Designing a minibinder against a Bacteroidota Rieske domain protein

A phenylalanine on a surface loop, followed directly by two aspartates, marks this site on a Rieske domain-containing protein from Bacteroidota. Leucines and glutamates lie nearby, and an 84-residue helical minibinder faces them with its first and third helices. All structures and effects described here are predictions from a structural model, plausible but unverified by experiment.

Target sequence: MNKIVLILSLVAFLFNAGCKPDDIFTGDCFVPERNVNYTINMDLPEYFNLRNLGEYLELAGGNRGVYVIHDFDDNYVAIERTCTYRSDDSCAQVVLDPESLQLRCGSFDSKDDFVPCCGSAYSFNGSLLGGPSRCRLKTYRLSRQGNTLYIAN

Starting binder: DDDSRRLRRRARRLLAYLRQLQRAYGVDDEEVRREFDEIQDQLIDLLDEMDRDDDPARRYAEYQRRYEEALEANRNLRELIRAA

Predicted complex (target, then binder):
């Protein structure tokens, strides 16, 4: 086998496998846009607990799920669960740690031990606390009318 | 006792929230720091007393009142931070 042909084939393979000109996450903190449209009537039994300070719920949808949080400042916030560091990684999802009220990039295993993805940590309102991420978590627009929350982008 | 468990969870979450808020505040104002420490101490004492209580339901109204006082102190602390 000709060594020059083998070397050229290997180089061509590396070019095809490794180059993505648009794969830049530093400074941009990209999270895929998804449409959301939730109506949460907190007078209904399934949502009644969200009226209490420090409570939260999890919704399907968005890119990788949505937390709706009633914080201790009496604000409601809708937070995209996609971590803002390498958001295309399959594990890039935040989970709320009920002991610390942090959102942490990773998951809890069957023994309730935290298994980090990137390990970024975010406050209860989604502000960056630490880790490799440089950006806060994405939020969705939320408005409140009486005991009903409307969440849309 | 579901009510006592829920109250304990709320107190623990308020304590965790205050620790996050203090970490994020960034400016070491002595009055603000003292208020953070005082509220956290109230919640730690409350949680410790609830943990040692063989029958927390008998003292639920007292524990609830102490939690409500910590919530009010937290509101006042947020106003203090905004003024600073």

Every substitution is in the binder. Each mutant is made from, and compared with, the baseline, which is the best design so far.

In helix 1, Arg12 grazes the target's Glu99, Leu14 rests on its Phe72, and Gln20 hydrogen-bonds to its backbone at Ser100, Leu101 and Phe124. Tyr67 in helix 3 brushes Phe72. Does R12K+L14W+Q20N+Y67N compromise recognition of the target?

Prediction: Yes, severely. No reliable binding pose emerges. Asparagine may be too short for Gln20's hydrogen bonds, or tryptophan too bulky, but the substitutions cannot be judged separately.

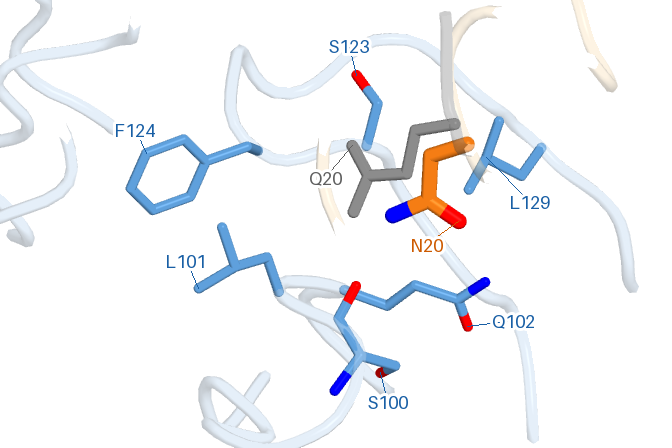
Q20N laid onto the baseline pose near the target's Ser100, Leu101 and Phe124, with the old side chain gray, the new one orange and target residues blue. Here and below, any dashes link polar atoms that lie close in one sampled model; the text counts only contacts that most of the models share.

Arg78 in helix 3 lies against the target's Asp73 and forms a salt bridge with it. Is the interaction likely to be reinforced by R78E?

Prediction: No, it is likely greatly undermined. The binder's placement becomes uncertain, probably because an attraction to the aspartate gives way to repulsion.

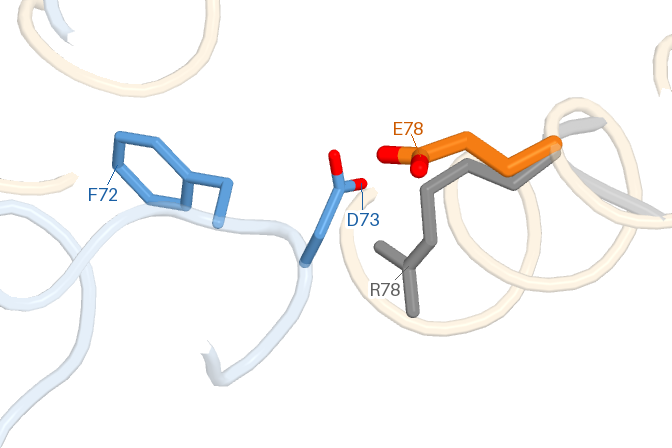
R78E laid onto the baseline pose beside the target's Phe72 and Asp73.

The binder's Arg13 pairs with the target's Glu55, hydrogen-bonds to the Gly54 backbone and touches Phe72 and Leu101. Leu14 and Tyr17 also meet Phe72, Tyr17 hydrogen-bonds to Asp73, and Arg12 skims Glu99. How does R12E+R13K+L14F+Y17V look for binding?

Prediction: Very poor; binding deteriorates sharply and no convincing complex forms. Lysine lacks arginine's broad hydrogen-bonding group and valine lacks tyrosine's reach, though any of the changes could be responsible.

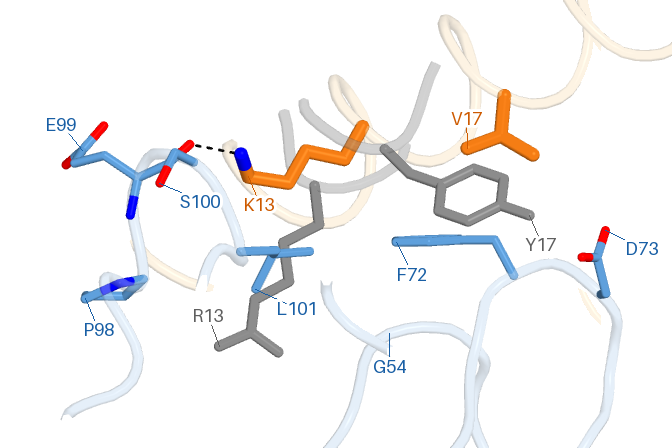
R13K and Y17V near the target's Gly54, Phe72, Asp73 and Leu101.

Does R78Y, which puts an aromatic ring where the binder's arginine pairs with the target's Asp73, compromise recognition?

Prediction: Yes, badly, and the pose is unresolved. Since a neutral residue fares poorly just as an acidic one does, the positive charge itself probably matters.

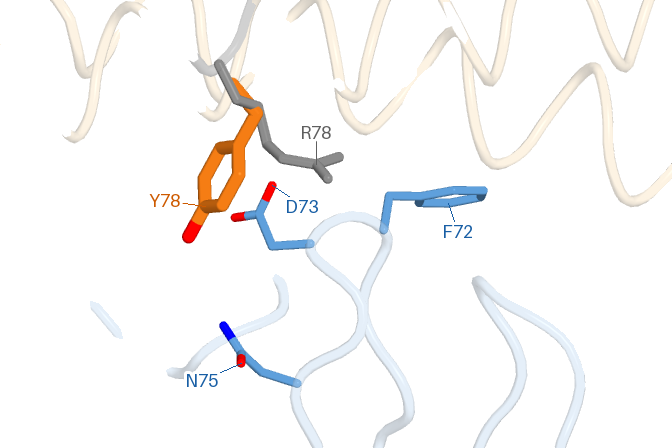
R78Y laid onto the baseline pose by the target's Phe72, Asp73 and Asn75.

The binder's Arg9 and Arg78 form salt bridges with the target's Glu55 and Asp73 respectively, while Leu14 and Tyr17 lean on Phe72. Is the interaction likely to be reinforced by R9E+L14Y+Y17N+R78W?

Prediction: No, it is likely much weaker, with no dependable pose. Losing Arg78 could suffice, but this mutant also reverses a charge facing Glu55 and alters the packing around Phe72.

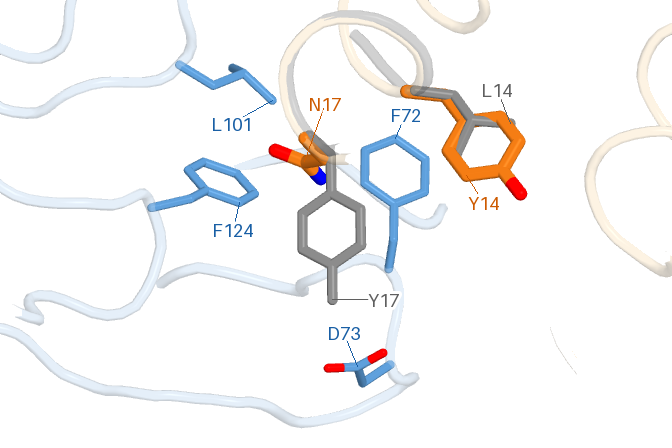
Y17N and L14Y laid onto the baseline pose near the target's Phe72, Asp73 and Leu101.

Asn74 in helix 3 only just reaches the target's Phe72. How does N74R look for binding?

Prediction: Unremarkable, with binding about unchanged. The arginine hydrogen-bonds to the Phe72 backbone and the binder's Arg10 pairs with Glu55, but Gln20 loses its contacts with the target's Ser123 and Phe124. Gains and losses may cancel, and the baseline stays.

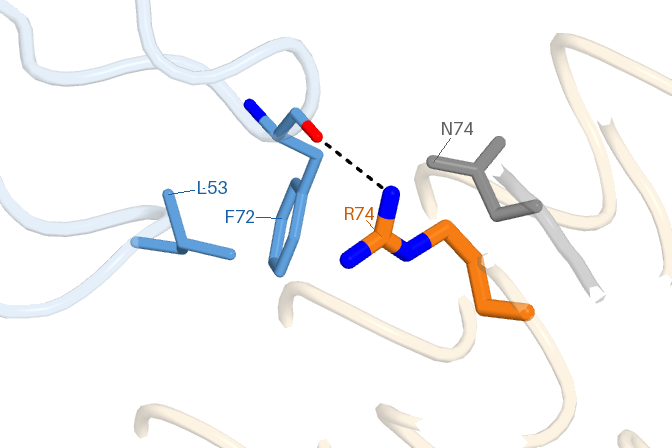
N74R beside the target's Leu53 and Phe72.

Does N74Y, replacing the same asparagine at the edge of the target's Phe72, compromise recognition?

Prediction: No, recognition improves greatly. The tyrosine packs against Phe72 and Asp73 and hydrogen-bonds to Asp73. The binder's Tyr17 gives up its own bond to Asp73 and meets the target's Phe124, while Gln20 reaches Leu129. A ring with a polar tip probably suits this mixed aromatic and acidic surface better than asparagine or arginine does. This mutant becomes the baseline.

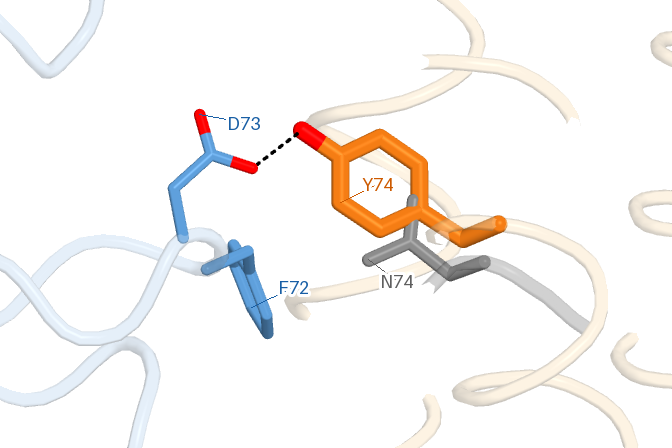
N74Y next to the target's Phe72 and Asp73.

Ala16 in helix 1 sits against the target's Ser100. Is the interaction likely to be reinforced by A16I?

Prediction: No, it is likely undermined. Isoleucine touches Glu99 and Leu101 as well as Ser100, so the contacts alone do not explain the decline. The branched side chain may fit awkwardly in this particular arrangement.

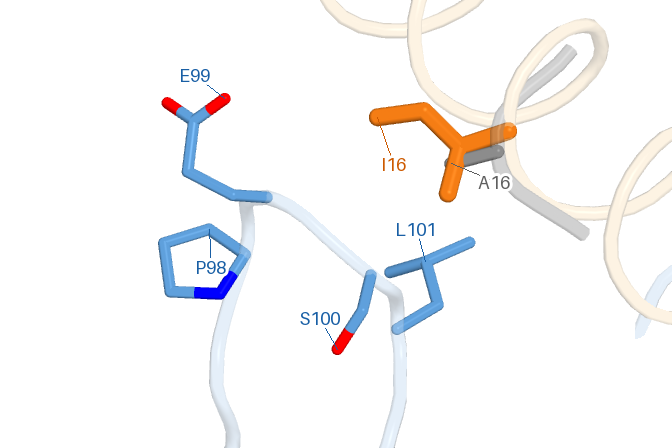
A16I by the target's Pro98, Glu99, Ser100 and Leu101.

The binder's Ala16 touches the target's Ser100, Gln20 bonds to the backbone at Ser100, Leu101 and Phe124, Arg23 grazes Gln102, and Arg78 pairs with Asp73. How does A16G+Q20Y+R23K+R78L look for binding?

Prediction: Very poor; the binder finds no settled position. The loss of Arg78 is again a suspect, as are a helix-loosening glycine and the removal of Gln20's amide.

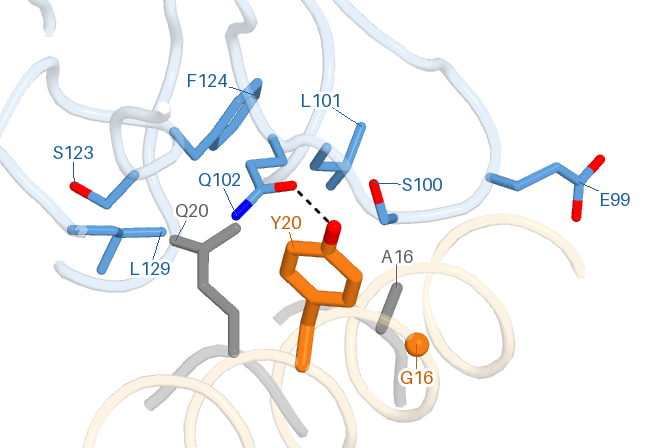
Q20Y and A16G near the target's Ser100, Leu101, Gln102 and Phe124.

Arg10 in helix 1 brushes the target's Asn52, Leu53 and Phe72. Leu14 rests on Phe72 and Ala16 on Ser100, while Gly26, in a binder loop, makes no lasting contact. Does R10Y+L14Y+A16I+G26D compromise recognition?

Prediction: Yes, severely, leaving no credible pose. Enlarging several side chains on helix 1 may crowd the interface, although no single cause can be identified.

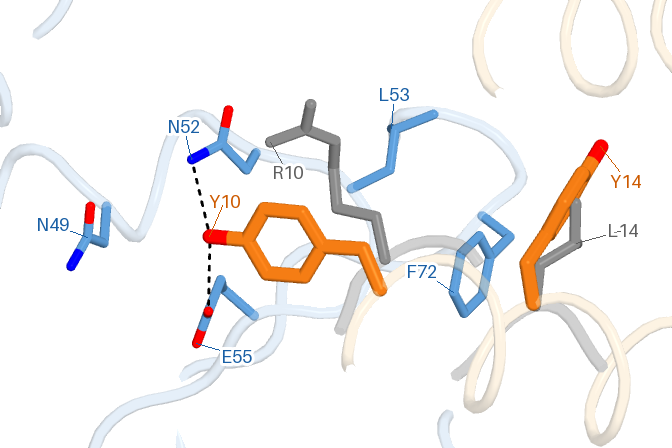
R10Y and L14Y near the target's Asn52, Leu53, Glu55 and Phe72.

Asp54 lies in a binder loop and has no steady contact with the target. Is the interaction likely to be reinforced by D54P?

Prediction: No, it is likely left as is. Proline makes no steady contact either, and the loop apparently tolerates its rigidity. The substitution is not kept.

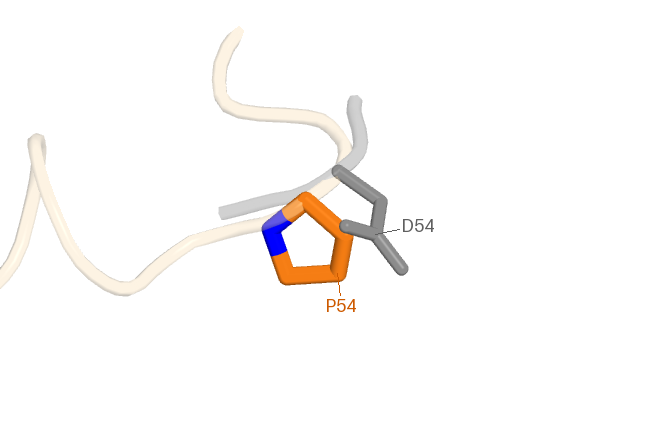
D54P, with no target residue close enough to draw.

In helix 1, Arg6 skims the target's Asn49 and Ala16 touches Ser100. Leu71 in helix 3 lies on the target's Leu53, and Asp29, in a loop, has no regular partner. How does R6A+A16I+D29S+L71V look for binding?

Prediction: Very promising; binding improves greatly. Ile16 packs against Glu99 and Leu101, Ala6 and Val71 make only glancing contacts, and Ser29 stays clear. Arg10 takes over the Glu55 salt bridge from Arg9, Tyr17 moves from Phe124 to Leu101, and Gln20 loses its bond to the Leu101 backbone.

Since A16I alone is unfavorable, its companions evidently matter. Smaller residues at 6 and 71 may let the helices settle differently, but that is an inference. All four substitutions enter the new baseline.

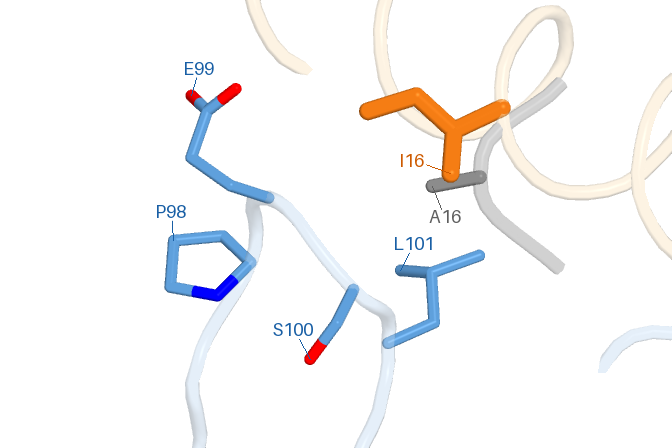
A16I in the combined mutant, near the target's Glu99, Ser100 and Leu101.

Arg75 in helix 3 of this baseline forms a salt bridge with the target's Asp74. Does R75F compromise recognition?

Prediction: Yes, recognition is compromised. Phenylalanine packs against Leu53 and Asp74 but cannot pair with a charge. The binder's Arg78 and Arg82 also lose their salt bridges, to Asp74 and Asp73 respectively. The added packing seemingly cannot repay the disruption of this charged network.

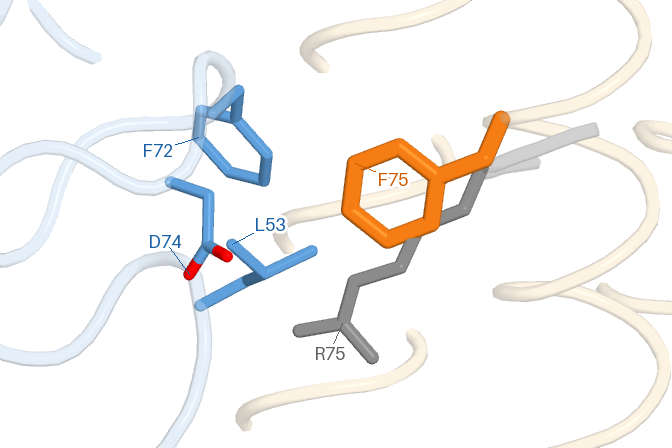
R75F beside the target's Leu53, Phe72 and Asp74.

The binder's Arg13 bonds to the target's Gly54 and Glu55 and lies against Tyr56 and Leu101. Leu14 covers Phe72, Ile16 meets Glu99 and Leu101, and Tyr17 spans Phe72 and Leu101. Is the interaction likely to be reinforced by R13Q+L14W+I16Y+Y17L?

Prediction: No, it is likely greatly undermined, and no trustworthy pose remains. The mutant removes a salt bridge and reshapes the nonpolar face of helix 1 together, so the cause is unclear.

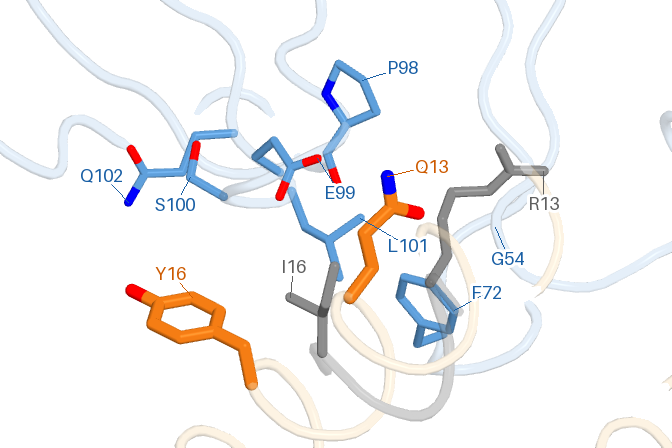
R13Q and I16Y near the target's Gly54, Phe72, Glu99 and Leu101.

Tyr67 in helix 3 now makes only slight contact with the target's Leu53. How does Y67F look for binding?

Prediction: Very poor; binding deteriorates sharply. Phe67 grazes Phe72 instead, and the Glu55 salt bridge passes from Arg10 back to Arg9. Ile16 slides from Glu99 to Ser100, while the binder's Tyr74 leaves Leu53 and gains a hydrogen bond to Asp73. The missing hydroxyl may help set the binder's position, but these shifts do not readily explain so large a loss.

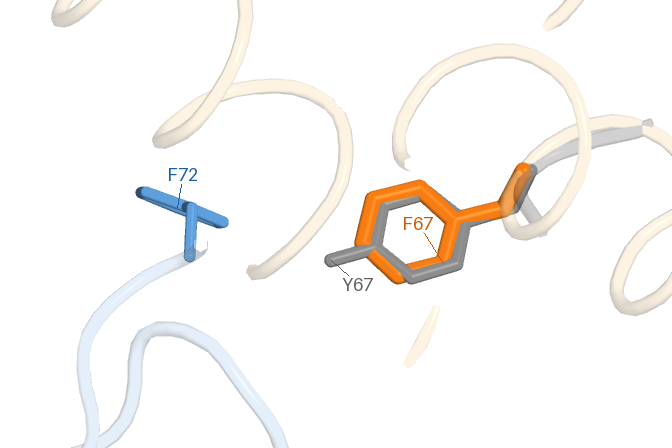
Y67F near the target's Phe72, with the old binder laid onto the new pose.

Asp28 occupies a binder loop without a stable partner on the target. Does D28E compromise recognition?

Prediction: No, recognition is essentially unaffected. Glutamate keeps the charge and likewise stays off the target, which probably explains the indifference. The baseline keeps Asp28.

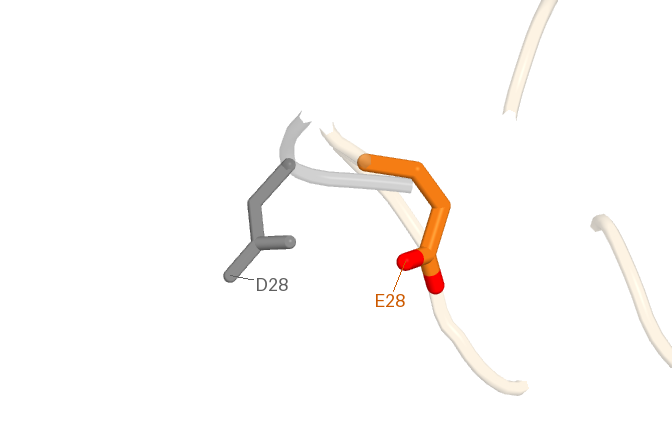
D28E, with no target residue within drawing range.

Leu14 in helix 1 presses against the target's Phe72. Is the interaction likely to be reinforced by L14Y alone?

Prediction: No, it is likely greatly undermined. Tyrosine still meets Phe72, and salt bridges appear from Arg9 to Glu55 and from Arg78 to Asp73. However, the binder's Tyr17 loses Leu101, and its Tyr74 loses both Leu53 and a hydrogen bond to the Phe72 backbone. The larger ring probably displaces its neighbors, consistent with the poor showing of every mutant carrying an aromatic residue at 14.

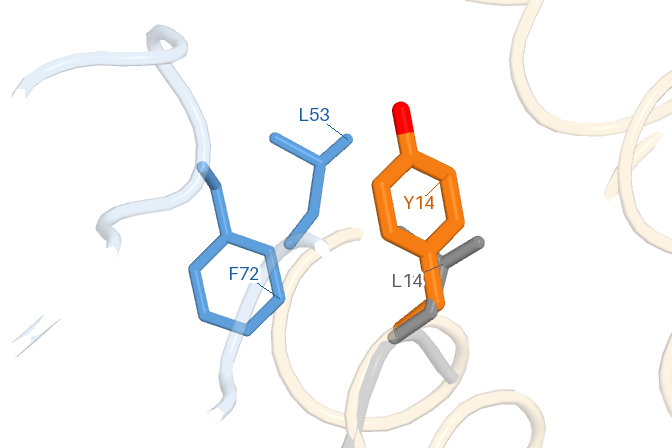
L14Y beside the target's Leu53 and Phe72.

Arg58 belongs to helix 3 but has no persistent contact with the target. How does R58A look for binding?

Prediction: Unremarkable, with binding about the same. Alanine suits a helix and also stays clear of the target, so this charge appears dispensable. The substitution is not carried forward.

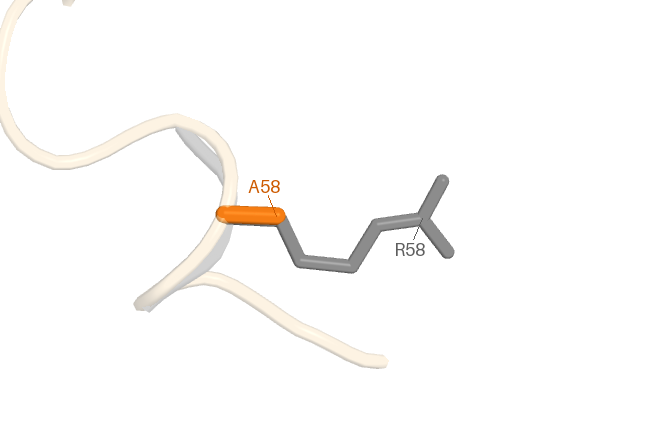
R58A, with no target residue near enough to show.

Ser29, in a binder loop, makes no sustained contact with the target. Does S29D, which restores the starting residue, compromise recognition?

Prediction: No, recognition is much the same, and the aspartate finds no partner either. D29S therefore probably contributes little to the gain from R6A+A16I+D29S+L71V. The baseline retains serine.

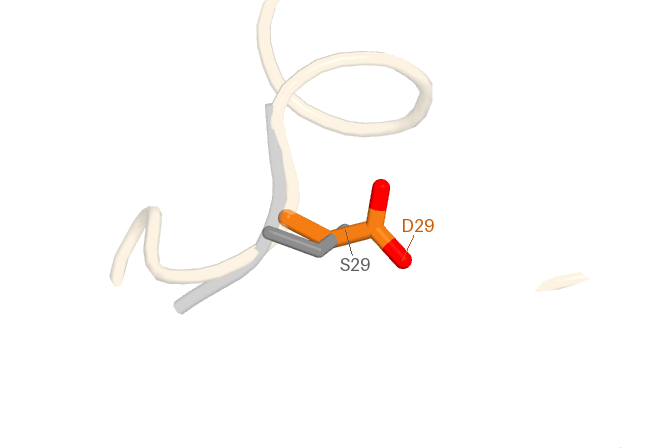
S29D, with no target residue close enough to appear.

The best design overall carries R6A+A16I+D29S+L71V+N74Y. It is predicted to bind far better than the starting binder, and its interface is modelled with confidence.

Final binder: DDDSRALRRRARRLLIYLRQLQRAYGVDSEEVRREFDEIQDQLIDLLDEMDRDDDPARRYAEYQRRYEEAVEAYRNLRELIRAA

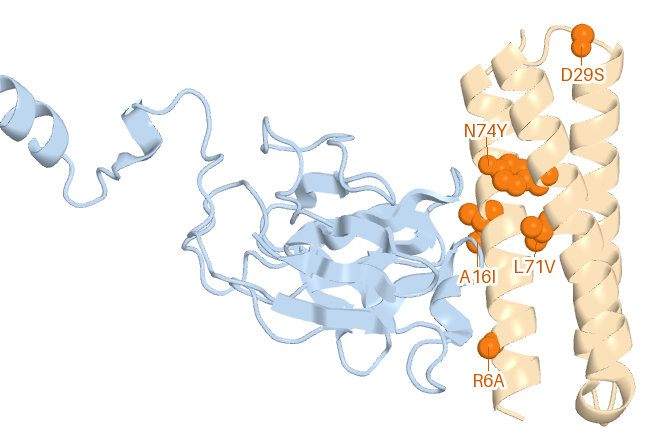
The final complex, with the target pale blue, the binder pale orange and the side chains that differ from the start as orange spheres.

For this target, the predictions favor closely fitted packing around Phe72, flanked by positive charge. The binder's Leu14 and Tyr17 cover that ring, with Tyr17 also reaching Leu101. Tyrosine at binder position 74 gives the clearest single gain, and in the final design it lies on the target's Leu53 and hydrogen-bonds to the Phe72 backbone.

The target's acidic residues are best met by arginines. On helix 3, Arg75 and Arg78 pair with Asp74, and Arg82 with Asp73. On helix 1, Arg10 and Arg13 pair with Glu55, and Arg12 with Glu99, while Gln20 supplies a hydrogen bond to the Ser100 backbone. These helix 1 roles rest on modelled contacts and combined mutants, so they are less certain. Isoleucine at 16 is favored only in the combination that includes the smaller Ala6 and Val71.

The predictions argue against removing the positive charge at binder positions 75 or 78, placing an aromatic ring at 14, or taking the hydroxyl from Tyr67. The substitutions tried at 28, 29, 54 and 58, away from the interface, make little predicted difference.